Tuning a nanobody against a bacterial immunity protein

The target is an immunity protein from a contact-dependent growth inhibition system of Saccharibacter floricola, or possibly one domain of that protein. The binder is a nanobody of 113 residues.

Target sequence: MSKKFEEMKEFLDVYFCMDYDLFGENVDEIVKCYVYDAEENDIFRLSNELHTYLNDNSDDKNDILFNSIFDIHYCYKNYYINSGEFLRNVLGKLIFYRDQRLQEEVDAKKT

Starting nanobody: EVQLVESGGGVVQPGGSLRLSCVASRISSILIVMAWYRQTPGNQRDWLATIFADGETLYADSVKGRFTVSRDNAKNTVYLQMNSLRPEDTALYYCRDYLGGYWGQGTLVTVSS

Here is the predicted structure of the unmutated complex.
Amino acid sequence: MSKKFEEMKEFLDVYFCMDYDLFGENVDEIVKCYVYDAEENDIFRLSNELHTYLNDNSDDKNDILFNSIFDIHYCYKNYYINSGEFLRNVLGKLIFYRDQRLQEEVDAKKT
Amino acid sequence: EVQLVESGGGVVQPGGSLRLSCVASRISSILIVMAWYRQTPGNQRDWLATIFADGETLYADSVKGRFTVSRDNAKNTVYLQMNSLRPEDTALYYCRDYLGGYWGQGTLVTVSS
């Protein structure tokens, strides 16, 4: 059971690490980069895990829990009130860019 | 489960303005990303605008500068302010909860002289 939140840990460790600026300057750019490189099933599992985490920990002011589980280098507190707001923005961007990528794939097949 | 109800549609002259509302009836505390779409007969629904949990917004090029999406979390409501309306904006307008995959029933906007 050390594997709880495995998808979130892998995602945050890769994309919000010390070198996060290789993927983008903000959450929007970083998440877009992830989505356009990732397999559909990976995006689905990550999104579901984020949704579950946010539902179980709906108190936006509980940064202690987040930082006890995850070790990220992106300083989200510069831009977000707490980790809950940060993660909600991450999840929203995941869903939005996944939908955009799927629509682009459908449109490309029509041409 | 979320139920979405759009309102504010109507008939307006070219150059006019309308404000659409989308009220979420349940589970509004988990509405993370909301969007507006529109549909004309015989066509797919077209994405117009998206608003994220932190208030950031994105717009389709066709409406950028004319349409503004906003949110009032206390009222579980998302708005679409439509300005400088054109006859080609005539459509059935839908809001969408991306997380749950829910759609509203739509509100009709007609732009005609």

The site is mostly helical. It centers on the target's stretch from R88 to D99 and takes in D28, H51 and the loop residue Y80. Residues are numbered sequentially along each chain, without an antibody numbering scheme. Every structure and binding change here is a computational prediction, not an experimental observation. Each mutant is built on the current lead, the best design up to that point, and compared with it.

What happens when the nanobody's V33, in CDR1, is changed by V33E? Predicted binding is reduced. Valine rests against the target's G92, where the absence of a side chain lets a partner come close to the helix. The mutant cannot be placed on the target with confidence, so its contacts are unknown. A plausible reading is that glutamate is too long and too costly to strip of water in such close quarters. The starting design remains the lead.

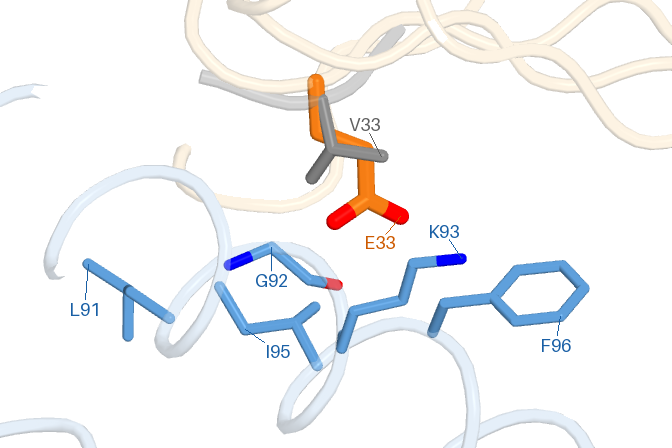
V33E is laid onto the earlier design's pose near target L91, G92, K93, I95 and F96, with the old side chain gray, the new one orange and target residues blue. Each close-up shows one of several predicted models, with close polar atoms joined by dashes; the text counts only contacts that most of the models share.

How does A53P, in CDR2, fare? It is predicted to be harmful. The alanine lies against the target's R88, and with proline the model finds no reliable arrangement of the complex. Proline restricts the backbone and removes an amide hydrogen, so it may distort the loop, though no contacts are available to confirm this. Alanine stays.

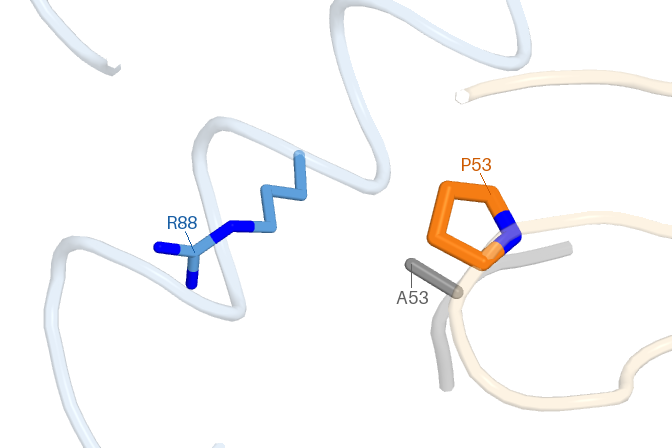
A53P is shown beside the target's R88.

What does L99Y do in CDR3? It reduces predicted binding. The leucine nestles against the target's H51 and I95, while the tyrosine mutant has no trustworthy binding geometry. A rigid ring tipped with a hydroxyl may fit poorly where a branched aliphatic side chain sits. The mutation is dropped.

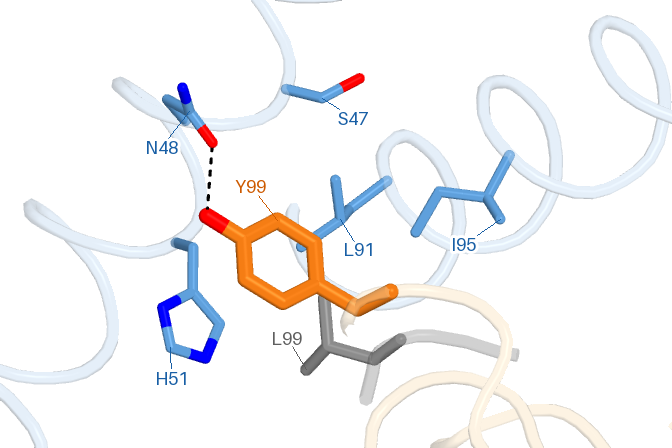
L99Y appears with target S47, N48, H51, L91 and I95.

What is the effect of L58K, in CDR2? Predicted binding is greatly improved. Leucine touches only the target's F96. Lysine keeps that contact and adds a salt bridge to the target's D28 and a hydrogen bond to its Y97. Elsewhere, the nanobody's D54 settles against target N89. Lysine probably suits this spot because its hydrocarbon stem can cover the aromatic ring while its charged tip reaches polar partners beyond. It also comes near the target's positive K93, but the gains appear to outweigh that repulsion. This mutant becomes the current lead, and K58 is carried forward.

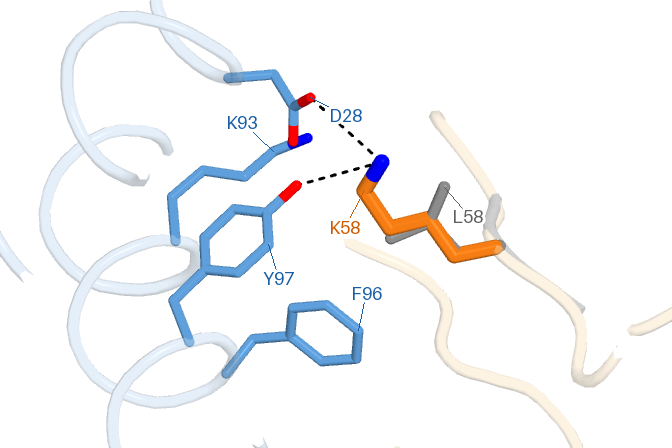
L58K is drawn among target D28, K93, F96 and Y97.

With K58 in place, what comes of R96L in CDR3? The mutation is predicted to be harmful. Arginine forms a salt bridge with the target's D99, whereas leucine makes no lasting contact with the target. The nanobody's Y98 also loses its contact with target F96. The likely lesson is that D99 favors a positive partner, which a shorter, uncharged side chain cannot supply. R96 is retained.

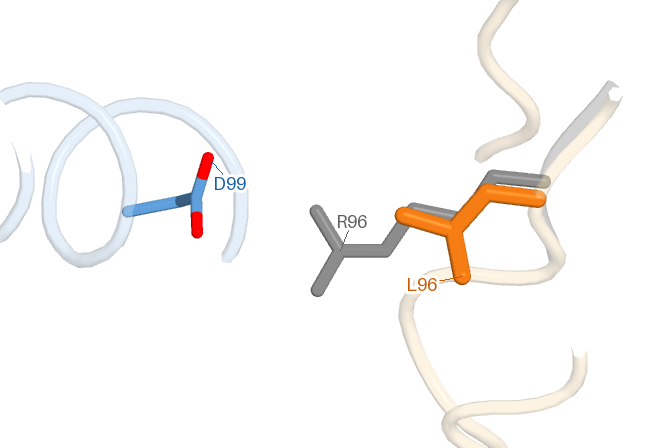
R96L is shown next to the target's D99.

And if the CDR3 side chain at 99 is removed by L99G? Predicted binding is reduced. In the current lead, L99 fits against the target's H51, L91 and I95. Glycine gives up that packing and makes a backbone hydrogen bond to H51, while the nanobody's I30 gains contact with target H51 and L54. These additions apparently do not repay the loss of leucine's nonpolar surface, and the lead is unchanged.

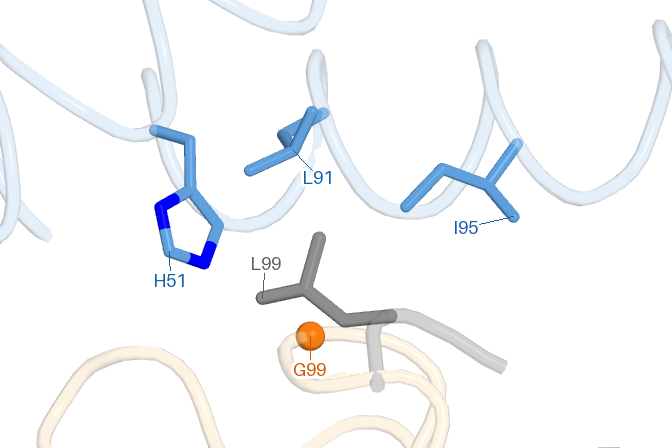
L99G is seen with target H51, L91 and I95.

What follows from pairing D54Y in CDR2 with L99T in CDR3? Together they are predicted to be harmful. D54 lies against the target's N89 and shares a backbone hydrogen bond with it; tyrosine rests on target E85 and R88 instead. At 99, the smaller, more polar threonine only grazes H51 and I95 and no longer reaches L91. Either the lost hydrogen bond or the thinner packing could be responsible, and this mutant cannot separate them. Neither mutation is kept.

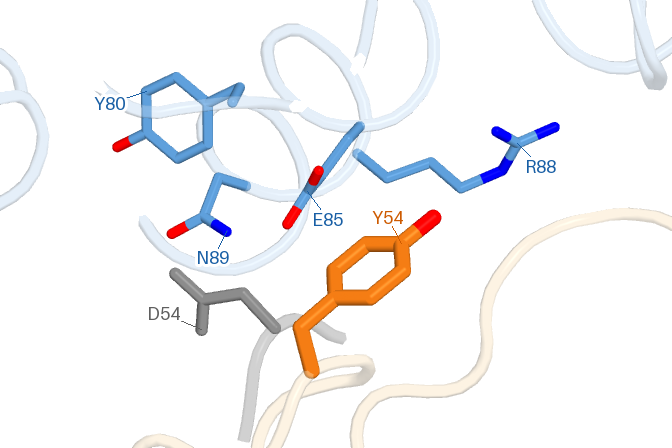
D54Y is pictured with target Y80, E85, R88 and N89.

How does the nanobody respond to E56L in CDR2 together with Y98W in CDR3? Predicted binding is sharply reduced. E56 forms a salt bridge with the target's K93 while sitting close to the like-charged D28. Leucine gives up both the attraction and the repulsion and simply leans on D28. The nanobody's D54 takes over the bridge to K93, and its K58 is no longer close to that residue. Tryptophan at 98 covers target I95 and F96 as tyrosine does, but the neighboring L99 loses touch with H51. A nonpolar group beside a carboxylate may be costly, as may a larger ring disturbing CDR3, but neither can be blamed alone. Both are discarded.

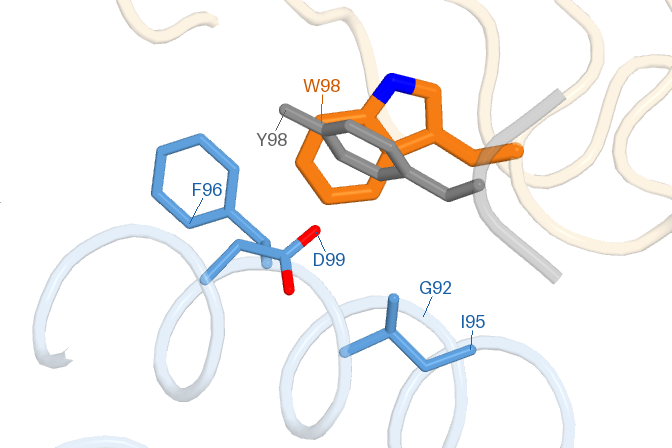
Y98W is displayed with target G92, I95, F96 and D99.

What about F52Q, in CDR2? This mutation is predicted to be very harmful. The phenylalanine spans the target's G92, K93 and F96 in the middle of the site, and the glutamine mutant cannot be docked with any certainty. A flat ring is well suited to lying over a glycine and against a lysine stem and another ring. A flexible, polar amide is probably a poor replacement for that surface. F52 stays.

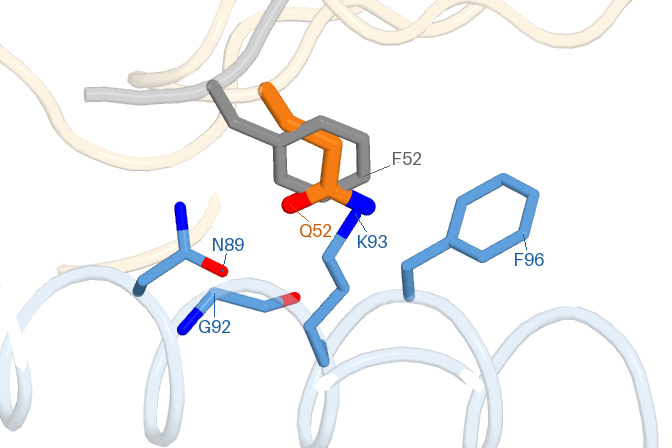
F52Q is shown near target N89, G92, K93 and F96.

What if Y98F and L99F place two phenylalanines side by side in CDR3? Predicted binding is reduced. F98 keeps tyrosine's contacts with the target's I95 and F96. F99 still meets H51 and L91 but loses I95. That loss suggests a poorer fit at 99, in line with L99Y, although the missing hydroxyl at 98 could also contribute. The current lead stands.

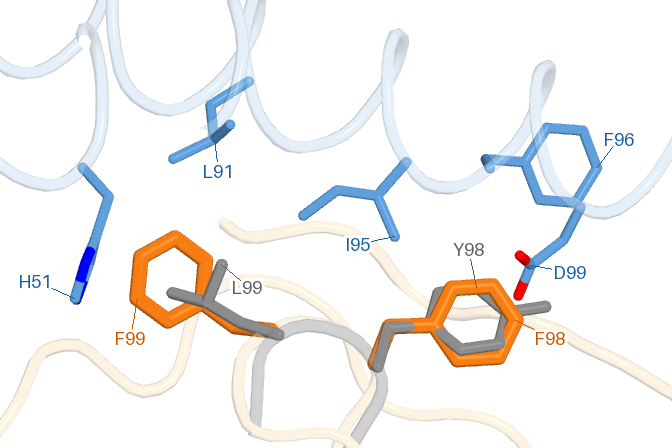
Y98F and L99F appear with target H51, L91, I95, F96 and D99.

Where does I32F in CDR1, combined with Y98K in CDR3, leave the design? Predicted binding is essentially unchanged. Phenylalanine keeps isoleucine's contact with the target's R88 and extends to L91. Lysine at 98 stays on target I95, leaves F96 and forms a salt bridge with D99, while the nanobody's R96 loses its own bridge to that residue. D99 thus swaps one positive partner for another. The two mutations may each be harmless or may offset each other, and they are not carried forward.

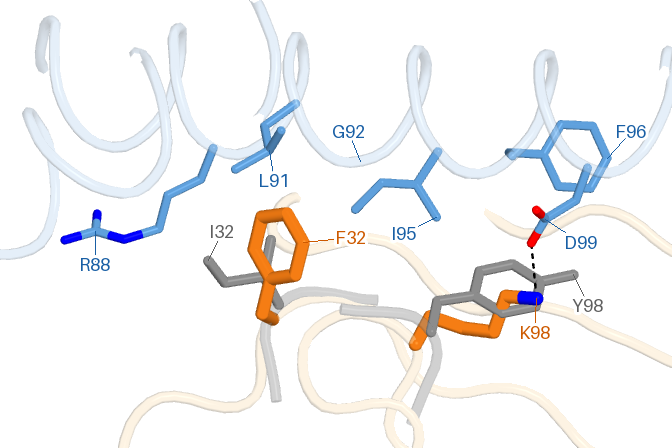
I32F and Y98K are drawn with target R88, L91, G92, I95, F96 and D99.

What do I30D in CDR1 and E56D in CDR2 do together? The pair is predicted to be helpful. I30 has no persistent contact with the target, whereas aspartate there forms a salt bridge with the target's R88. D56 behaves much as the longer glutamate does, pairing with target K93 while remaining near D28. The new bridge to R88 is the more visible explanation, but neither mutation is tested alone, so the credit is shared. This mutant becomes the current lead, carrying D30, D56 and K58.

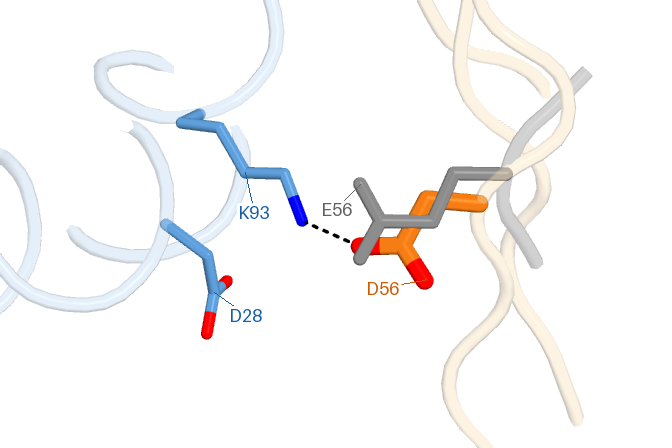
E56D is shown with the target's D28 and K93.

On this background, how does L99V in CDR3 perform? Predicted binding is reduced. Leucine reaches the target's H51, L91 and I95, but valine, a carbon shorter, touches only L91. The nanobody's Y98 also loses contact with target D99. In CDR2, A53 gains contact with target N89 and D54 a hydrogen bond to Y80, evidently without making up the difference. Since both larger and smaller replacements fare worse, the patch seems to select for leucine's size and shape as well as its nonpolar character. L99 is kept.

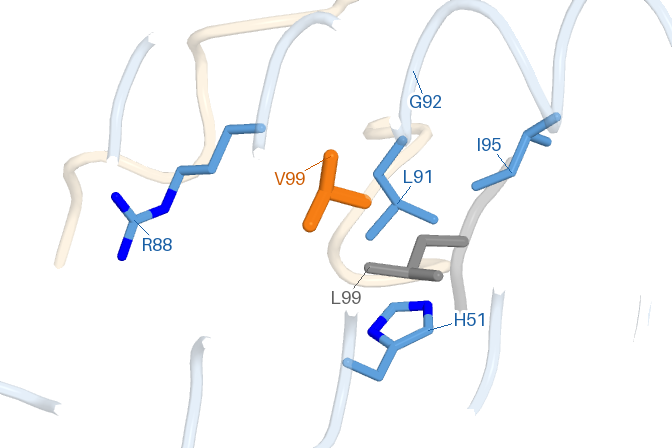
L99V is seen among target H51, R88, L91, G92 and I95.

What results from D30V in CDR1 along with F52Q in CDR2? The combination is predicted to be very harmful, and no dependable model of the complex emerges. Valine cannot form D30's salt bridge with the target's R88, and glutamine removes the ring that covers G92, K93 and F96. F52Q alone causes a large predicted loss on the previous lead, so it may be enough to explain this one, and the cost of D30V is unknown. Neither is adopted.

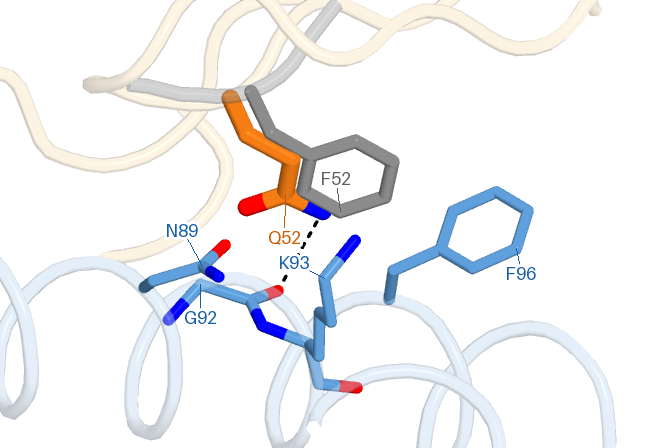
F52Q is pictured with target N89, G92, K93 and F96.

And D30E in CDR1 with F52N in CDR2? Predicted binding is greatly reduced, and the nanobody's placement is uncertain. Glutamate keeps the charge that pairs with the target's R88, though whether the bridge survives cannot be seen. Asparagine, like glutamine, puts a polar amide in place of the ring on G92, K93 and F96. By analogy, position 52 is the likelier cause, but this mutant does not isolate it. D30 and F52 remain.

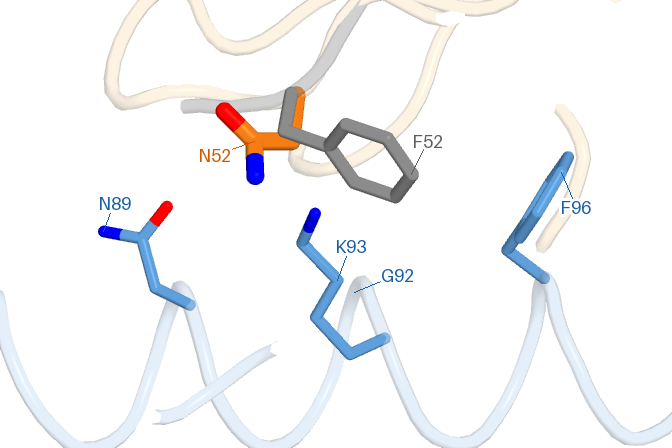
F52N is laid onto the earlier design's pose beside target N89, G92, K93 and F96.

What does V33A do in CDR1? It is predicted to be harmless, with no clear gain either. In the current lead, valine contacts the target's G92 and I95, while alanine just brushes G92. The nanobody's I32 picks up target L91, its Y98 loses D99, and its L99 loses I95. The contacts do not fully explain why these losses cost so little. Taken with V33E, the result suggests that position 33 accepts a small nonpolar residue more readily than a long charged one. Valine stays.

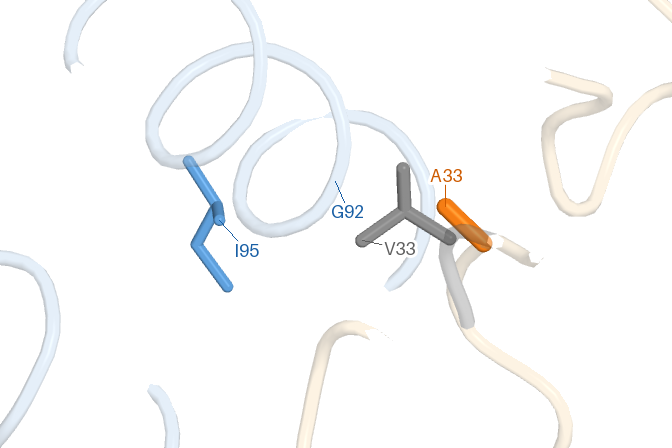
V33A is shown with the target's G92 and I95.

The best design overall is the mutant carrying I30D, E56D and L58K. Its predicted binding is greatly improved over the start, and its modelled interface is of moderate confidence.

Final nanobody: EVQLVESGGGVVQPGGSLRLSCVASRISSDLIVMAWYRQTPGNQRDWLATIFADGDTKYADSVKGRFTVSRDNAKNTVYLQMNSLRPEDTALYYCRDYLGGYWGQGTLVTVSS

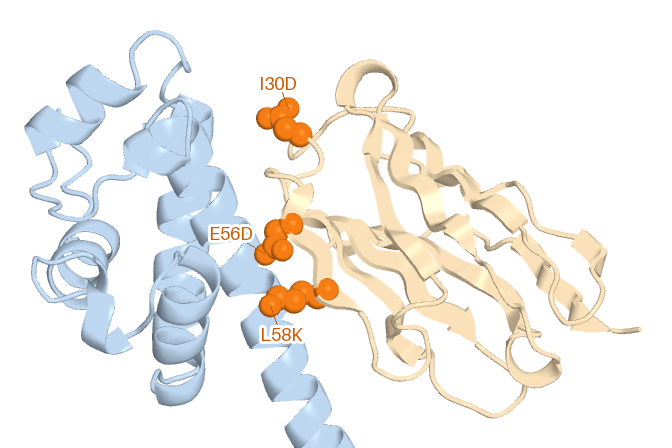
The whole final complex is shown with the target pale blue, the nanobody pale orange and the side chains that differ from the start as orange spheres.

For this target, the predictions favor a nonpolar center bordered by matched charges. In the center, they favor the nanobody's F52 over target G92, K93 and F96, a small nonpolar residue at 33 facing G92, and leucine at 99 against H51, L91 and I95. The nanobody's Y98 covers target I95 and F96, though it can be exchanged for lysine alongside I32F. W47 and T50 also contact target F96 but are untested.

At the border, the clearest predicted gain comes from lysine at 58, which lies along target F96 and reaches D28 and Y97. The predictions also favor a positive partner for target D99, supplied by the nanobody's R96, and aspartates at 30 and 56 facing target R88 and K93, a benefit shown only for the pair. They argue against polar amides at 52, glutamate at 33, proline at 53, leucine at 96, and either aromatic rings or smaller residues at 99.